Mutating a nanobody against a Cytophagales esterase

The target is an esterase from Cytophagales: MRAPLVFGPAGFGFYQVDFSSGKPVFNHAQQLVGQRLLLRFMQEASAQYGIPVGQVYLLGFSQGAIMAYDVALTYPAQVRGVLAFSGRMLAESRQHHAPTAEIQRVQFFLSHGRYDDKLPAFYADEAVDFLKTVGIAPRYEAFEGGHEVSVQGLTAARQWLAQQP

The starting nanobody, numbered sequentially along its chain: QVQLQESGGGLVQAGGSLRLSCAASGTILSDYANGWYRQAPGKERELVAGIINAALHMYADSVKGRFTISRDNAKNTVYLQMNSLKPEDTAVYYCAVGKGLAQWLLEGFDYWGQGTQVTVSS

The two are predicted to dock like this:
């Protein structure tokens, strides 16, 4: 496996998620702005490190995972895989994605705490269900915890990455 | 030149507490992912606790509720508070520093301390 470029979750801050209400709020214009900024950052980082187009894995936690899903479903030719930690695949992303055959190249790993009070675990179930409807079998690692990254999840993610072509 | 110095290990009875410290020089810990690993005899090194920023902490299931990682940016030091210690916690504990979550996943941490022994007697 090549050493893919992975993007951190909170450092980019392209989408705001209102955790006090327990549900993220997006609109189409805000979603497009966030996609463009993350895509440009990804392209600049890929050029800086010499990573071929479409060989990048996106890793995100919380807001970063939301953006990673969105970029991967919109621009699948530029993403090899997504590692979504405690994230959510927005309805807007599922409604405005690239053609199904094109997203099937993207690999997905999900990790989510069962007691997550910021982004409840059913958001991971929704993402798994959608991916299966478009012919993608994601790896899903639920763990006994809240809105966090677990060592179990990171260990599973490393093993999953090592198994990718 | 980056140097990580662990301290605070030792012998303790089961149920007791220890606080490990990892003082860093040659780098600023708050700019990086910090972690504590441990290695028991005959076992592989395992991540015990990690901190990347204020919003992102992680713990192994075997230590959740008993161990707390923290960082004092003014002292450039990361800590591991270990409570309710068990004989199974006996290991050499290592401080580690890397550039972020991606480095942990792909290439591991860039810098490691020399380790401090923790021995928990029954």
């Amino acid at each position: 496996m090549r050493a893919p470029l992975v993007f951190g979750p909170a450092g980019f801050g392209f989408y705001q998620v209102d955790f006090s209400s327990g549900k993220p709020v997006f609109n189409h214009a805000q979603q497009l702005v966030g996609q463009r900024l993350l895509l440009r950052f990804m392209q600049e980082a890929s050029a800086q490190y010499g990573i071929p187009v479409g060989q990048v894995y996106l890793l995100g936690f919380s807001q970063g995972a939301i953006m990673a899903y969105d970029v991967a479903l919109t621009y699948p030719a530029q993403v090899r895989g997504v590692l979504a930690f405690s994230g959510r695949m927005l309805a807007e992303s599922r409604q405005h994605h690239a053609p199904t055959a094109e997203i099937q190249r993207v690999q997905f790993f999900l990790s989510h705490g069962r007691y997550d009070d910021k982004l409840p675990a059913f958001y991971a179930d929704e993402a798994v269900d959608f991916l299966k409807t478009v012919g993608i079998a994601p790896r899903y690692e639920a763990f006994e915890g809240g809105h966090e990254v677990s060592v179990q999840g990171l260990t599973a993610a490393r093993q999953w990455l090592a198994q990718q072509p | 030149q980056v140097q990580l110095q662990e301290s605070g290990g030792g012998l303790v009875q089961a149920g007791g507490s220890l606080r490990l410290s990892c003082a860093a020089s040659g780098t600023i810990l708050s700019d990086y992912a910090n972690g504590w690993y441990r290695q028991a005899p005959g076992k592989e090194r395992e991540l015990v606790a990690g901190i990347i920023n204020a919003a992102l902490h992680m713990y192994a299931d075997s230590v959740k509720g008993r161990f707390t990682i923290s960082r004092d940016n003014a002292k450039n030091t990361v800590y591991l508070q270990m409570n309710s210690l068990k004989p199974e916690d006996t290991a050499v504990y290592y401080c580690a520093v890397g550039k972020g979550l991606a480095q942990w996943l792909l290439e591991g941490f860039d810098y490691w301390g020399q380790g401090t022994q923790v021995t928990v007697s029954s």

Every structure here is a computed model, and every binding outcome is a prediction drawn from those models rather than a measurement.

1. The first round combines L56G in CDR2 with L106I in CDR3, and the pair is expected to hurt. In the starting design, binder L56 rests against target F61 and V149, while binder L106 has no consistent partner. The variant cannot be placed reliably on the target, so there are no new contacts to inspect. Stripping a hydrophobic side chain from position 56 is the likelier cause, though this round cannot separate the mutations. The starting design remains the template, the best design so far on which each round builds.

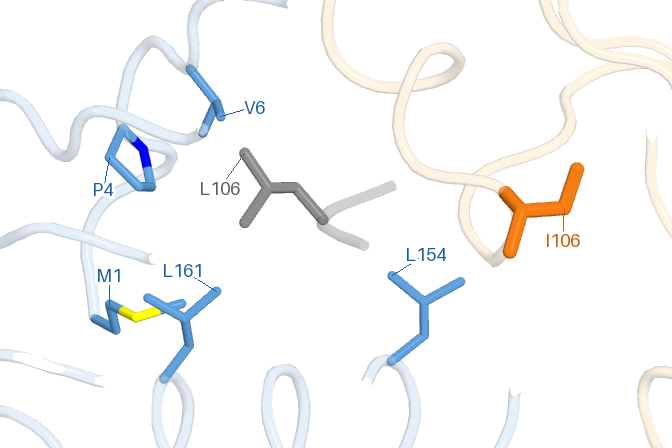
L106I overlaid on the earlier pose, with the old side chain in gray, the new one in orange, and target residues including V6, L154 and L161 in blue. The close-ups each come from a single predicted structure, whose polar contacts are dashed; a bond that most other predictions lack is treated as absent in the text.

2. W104F, in CDR3, comes out ahead in the prediction. The tryptophan only grazes target L154 and R158, whereas the phenylalanine settles against L154 and makes a backbone hydrogen bond to R158. The nanobody shifts, giving up the salt bridge between its framework K64 and target E148. The smaller ring probably sits better against this helix, enough to outweigh the lost charge pair. W104F joins the template.

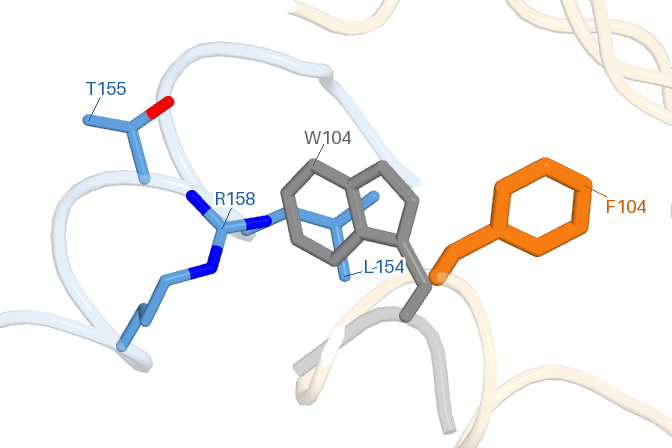
W104F beside target L154, T155 and R158.

3. L106T, also in CDR3, is expected to help. The leucine makes only glancing contact with target L5 and L161, while the threonine lies against target F14. Binder F104 loses its backbone hydrogen bond to target R158, so that bond appears dispensable. A small, partly polar residue may be easier to accommodate here than a leucine with little to bury itself against. L106T is carried forward.

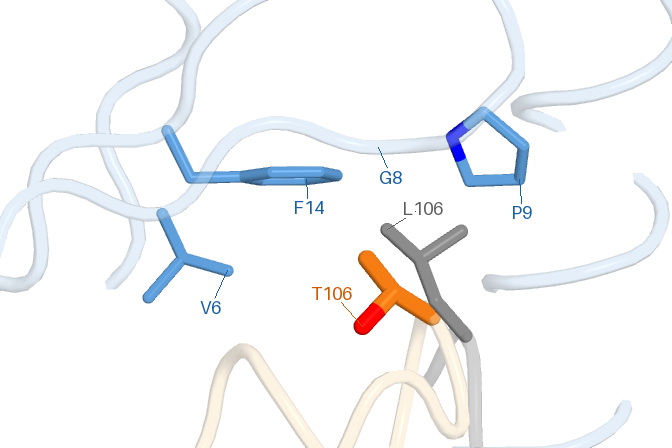
L106T near target V6, P9 and F14, with the old binder superimposed on the new pose.

4. With L101G in CDR3, the design falls far behind in the prediction. Binder L101 nestles among target L59, F85 and V149, and makes a backbone hydrogen bond to target Q16. With glycine, no dependable binding arrangement emerges. Glycine can still form backbone hydrogen bonds, so the likely trouble is the loss of a side chain covering hydrophobic surface, perhaps compounded by a floppier loop. The template keeps L101.

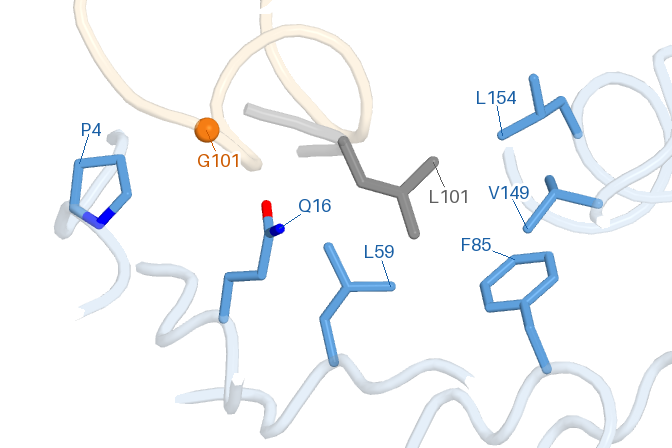
L101G overlaid on the earlier pose, among target Q16, L59, F85 and V149.

5. Two CDR3 mutations, K99E and L105I, together come out ahead in the prediction. Binder K99 has no regular partner, but E99 leans on target L5. Binder L105 touches target F14, L59, L154, A157, R158 and L161; I105 keeps L59, L154, A157 and R158 and adds F85, while dropping a backbone hydrogen bond to R158. As the pose moves, binder M58 leaves target L154, and binder L101 and A102 lose their backbone hydrogen bonds to target Q16. Isoleucine branches closer to the backbone and may better fit the space between the target's strands and helix, but either mutation could be responsible. Both enter the template.

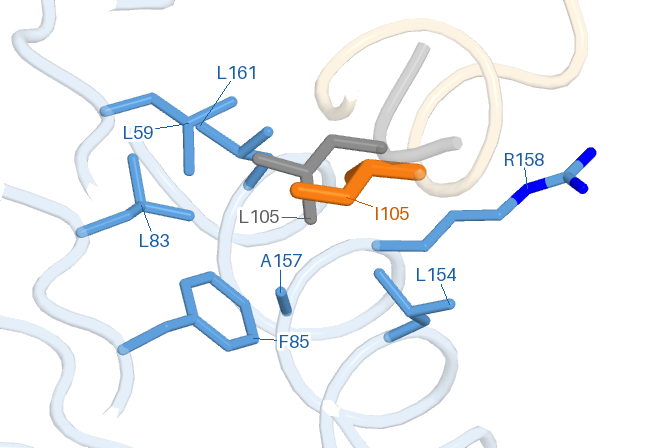
L105I among target L59, F85, L154, A157 and R158.

6. L56R, in CDR2, is expected to hurt badly. The template's leucine now lies against target F61, E148 and V149, and the arginine variant finds no trustworthy placement. A positive charge near E148 might look attractive, but F61 and V149 are nonpolar, and covering them with a charged group is probably costly. The template is unchanged.

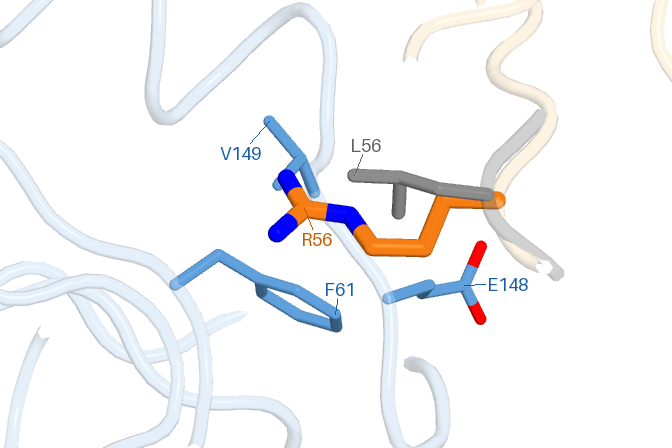
L56R overlaid on the earlier pose, next to target F61, E148 and V149.

7. G100S, in CDR3, comes out about level in the prediction. The glycine brushes target L5, and the serine brushes target V6 instead. The pose shifts and binder L56 loses contact with target E148. Neither residue at position 100 engages much surface, which may be why a small side chain makes so little difference. The template retains G100.

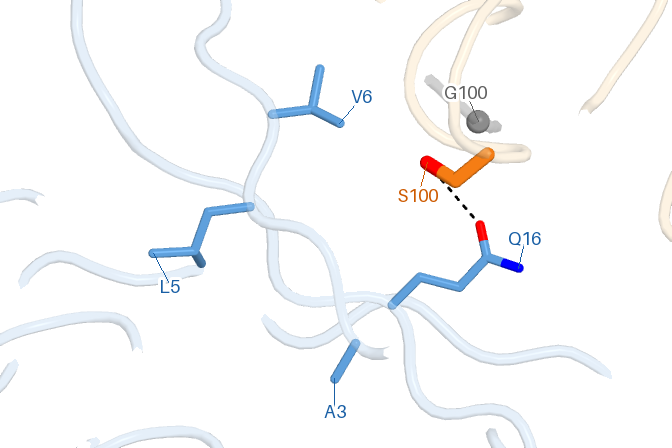
G100S near target A3, L5, V6 and Q16.

8. A33F, in CDR1, puts the design behind in the prediction. Neither alanine nor phenylalanine has a lasting contact with the target, yet the nanobody repositions: its I52 meets target V149, and its M58 trades V149 for target V151 and L154. The bulky ring may act indirectly by nudging neighboring loops, though the contacts do not clearly explain the result. A33 stays.

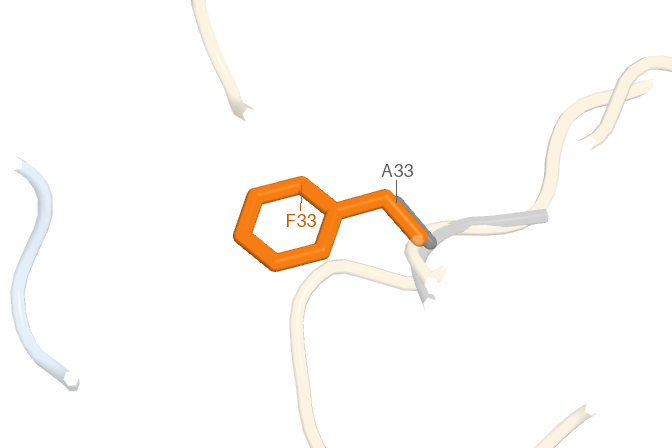
A33F with the old binder superimposed on the new pose and no target residue close enough to show.

9. Pairing L56R with G100S is expected to hurt. Where binder L56 covers target F61, E148 and V149, R56 keeps F61 and hydrogen bonds to the backbone of target H147. Binder S100 has no persistent contact in place of glycine's light touch on target L5, and in the shifted pose binder M58 reaches target L154. The new hydrogen bond apparently does not repay the lost leucine packing. The setback is smaller than with L56R alone, for reasons the contacts leave unclear. Neither mutation is kept.

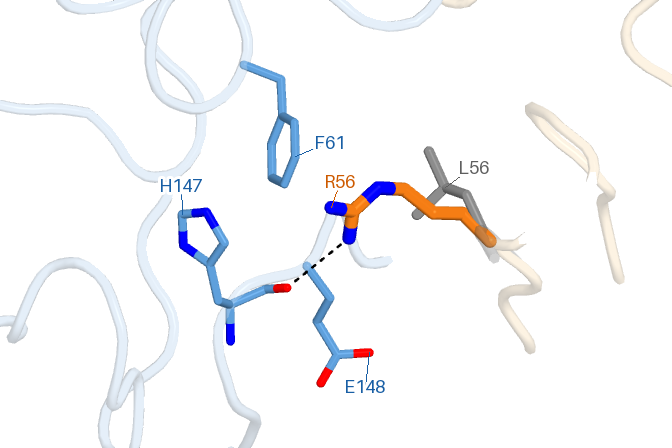
L56R beside target F61, H147 and E148, with the old binder superimposed on the new pose.

10. N53M and L56R, both in CDR2, come out far behind in the prediction. Position 53 has no stable target contact before or after. Binder R56 rests against target F61 and H147 and again bonds to the H147 backbone, but lacks the leucine's contacts with E148 and V149. The pose moves, bringing binder M58 onto target L154. Arginine at 56 is the natural suspect, since it also hurts alone. The template stands.

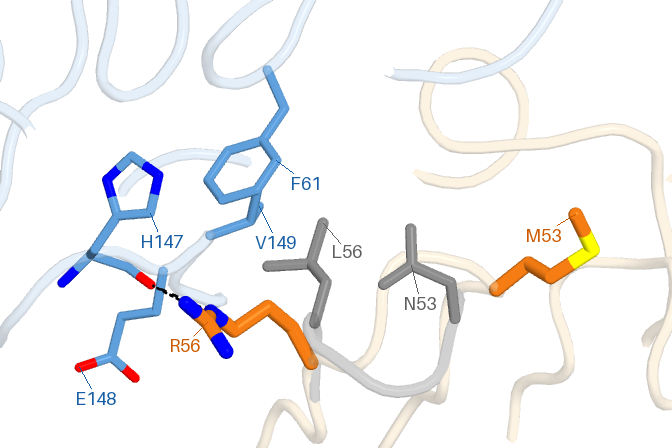
L56R and N53M with target F61, H147, E148 and V149.

11. Combining A33F with N53M is expected to hurt. Binder F33 still finds no partner, while M53, unlike the asparagine, reaches target A10. The contacts rearrange much as with A33F alone: binder I52 gains target V149, and binder M58 gains target V151 and L154. Meanwhile, binder L56 lets go of V149. The added contacts may simply reflect a less favorable pose, and both mutations are dropped.

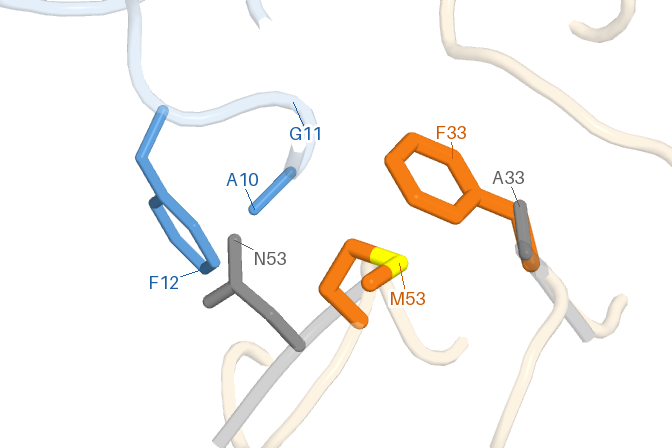
N53M and A33F with target A10, G11 and F12.

12. L101H plus T106R, in CDR3, lands far behind in the prediction. In the template, binder L101 sits against target L59 and V149, and binder T106 just skims target R158. The variant yields no reliable complex. Histidine brings a polar ring to a hydrophobic patch, and arginine could be repelled by R158. Either might do the damage, although L101G already suggests that position 101 is sensitive. Neither is adopted.

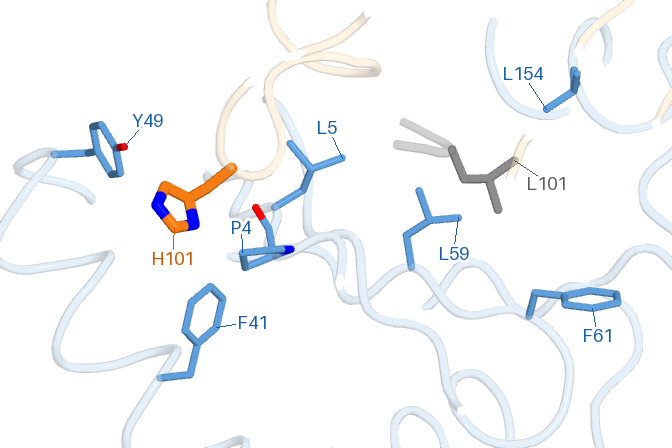
L101H overlaid on the earlier pose, with target residues including L5, L59, F61 and L154.

13. On its own, L56A is expected to hurt. The leucine's contacts with target F61, E148 and V149 disappear, and alanine establishes nothing lasting in their place. The nanobody shifts so that its I52 meets target V149 and its M58 meets target L154, without making up the difference. Since alanine is also nonpolar, this position seems to need reach as well as hydrophobic character. L56 stays in the template.

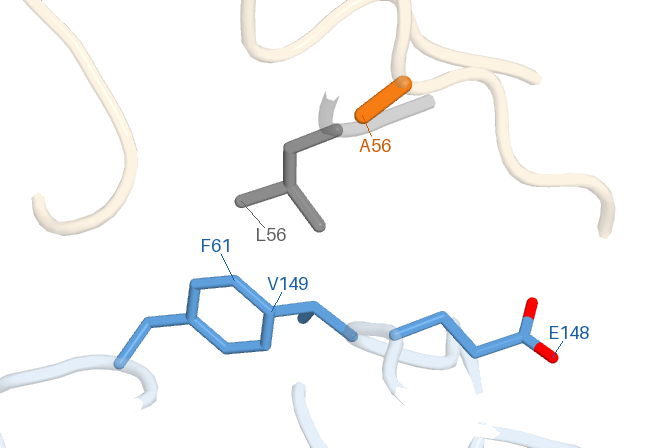
L56A beside target F61, E148 and V149.

14. L101I and E107D, both in CDR3, come out behind in the prediction. Binder I101 keeps target L59, exchanges V149 for F85 and Q16, and makes a backbone hydrogen bond to Q16. Binder E107 both lies along target R158 and forms a salt bridge with it; the shorter D107 keeps only the bridge. Elsewhere, binder I52 and M58 gain target V149 and L154 respectively, and binder E99 forms a salt bridge with target R2. However, binder L56 loses target V149 and binder I105 loses target L59. Disturbed central packing plausibly outweighs the gains, though neither mutation can be singled out. The template is retained.

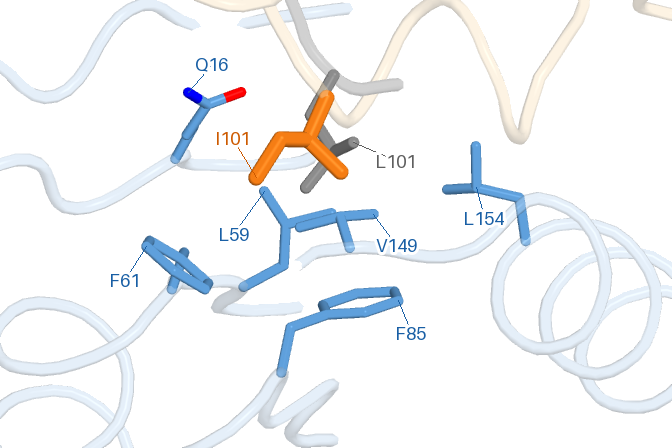
L101I among target Q16, L59, F85 and V149.

15. F104I, in CDR3, is expected to hurt a great deal. Phenylalanine sits firmly against target L154, which isoleucine hardly reaches. In the altered pose, binder L101 moves from target V149 to L154, and binder L56 loses target E148. Given that tryptophan also makes poor contact here, a flat ring of intermediate size seems to fit best, and it may help position the rest of the loop. F104 remains.

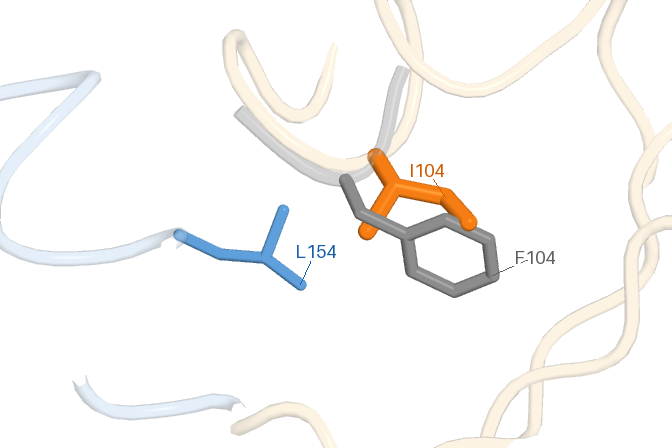
F104I next to target L154.

16. T106F, in CDR3, comes out behind in the prediction. Threonine has only a faint contact with target R158, while phenylalanine reaches target P24 and L161 and the pose changes. Those added contacts do not explain the decline. One possibility, consistent with threonine outdoing leucine earlier, is that a large hydrophobic residue here draws CDR3 away from a better fit. The template keeps T106.

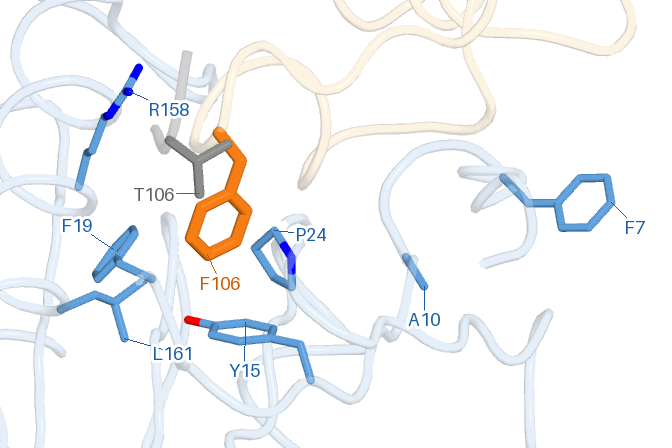
T106F with target residues including P24, R158 and L161.

The best design overall is the template from round 5, carrying K99E, W104F, L105I and L106T. It comes out far ahead of the starting nanobody in the prediction, and its interface is modeled with moderate confidence.

Its sequence is: QVQLQESGGGLVQAGGSLRLSCAASGTILSDYANGWYRQAPGKERELVAGIINAALHMYADSVKGRFTISRDNAKNTVYLQMNSLKPEDTAVYYCAVGEGLAQFITEGFDYWGQGTQVTVSS

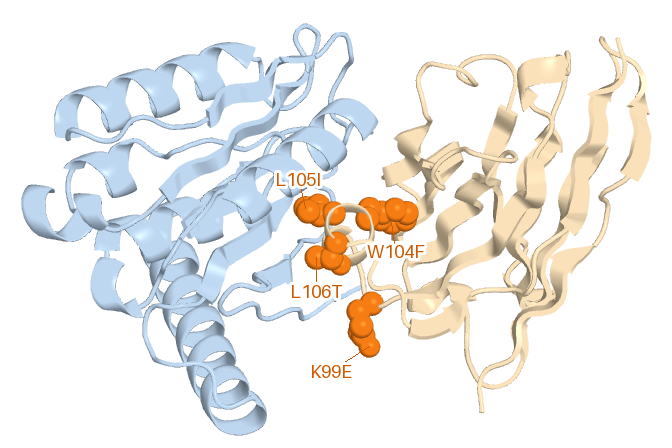
The final complex, with the target in pale blue, the nanobody in pale orange, and the side chains changed from the start as orange spheres.

For this target, the predictions favor well-fitted hydrophobic side chains over strand residues L59, F61 and F85, loop residue V149, and the helical surface around L154. In CDR3, that means leucine at 101 against target L59 and V149, and phenylalanine at 104 against target L154. Isoleucine at 105 spans the strands and helix, and glutamate at 99 touches target L5, though these two are supported only as a pair. In CDR2, leucine at 56 is preferred for covering target F61, E148 and V149.

Around that core, the models favor a small residue such as threonine at binder position 106. Binder E107 pairs with target R158, but its contribution is not isolated. Binder L47 and M58 touch target V151 and V149 respectively, and are untested.

The predictions argue against shrinking or charging binder position 56, removing the side chain at 101, replacing the phenylalanine at 104 with tryptophan or isoleucine, and adding bulk at 33 or 106. They favor preserving the fit of the hydrophobic core over collecting extra hydrogen bonds or salt bridges at its expense.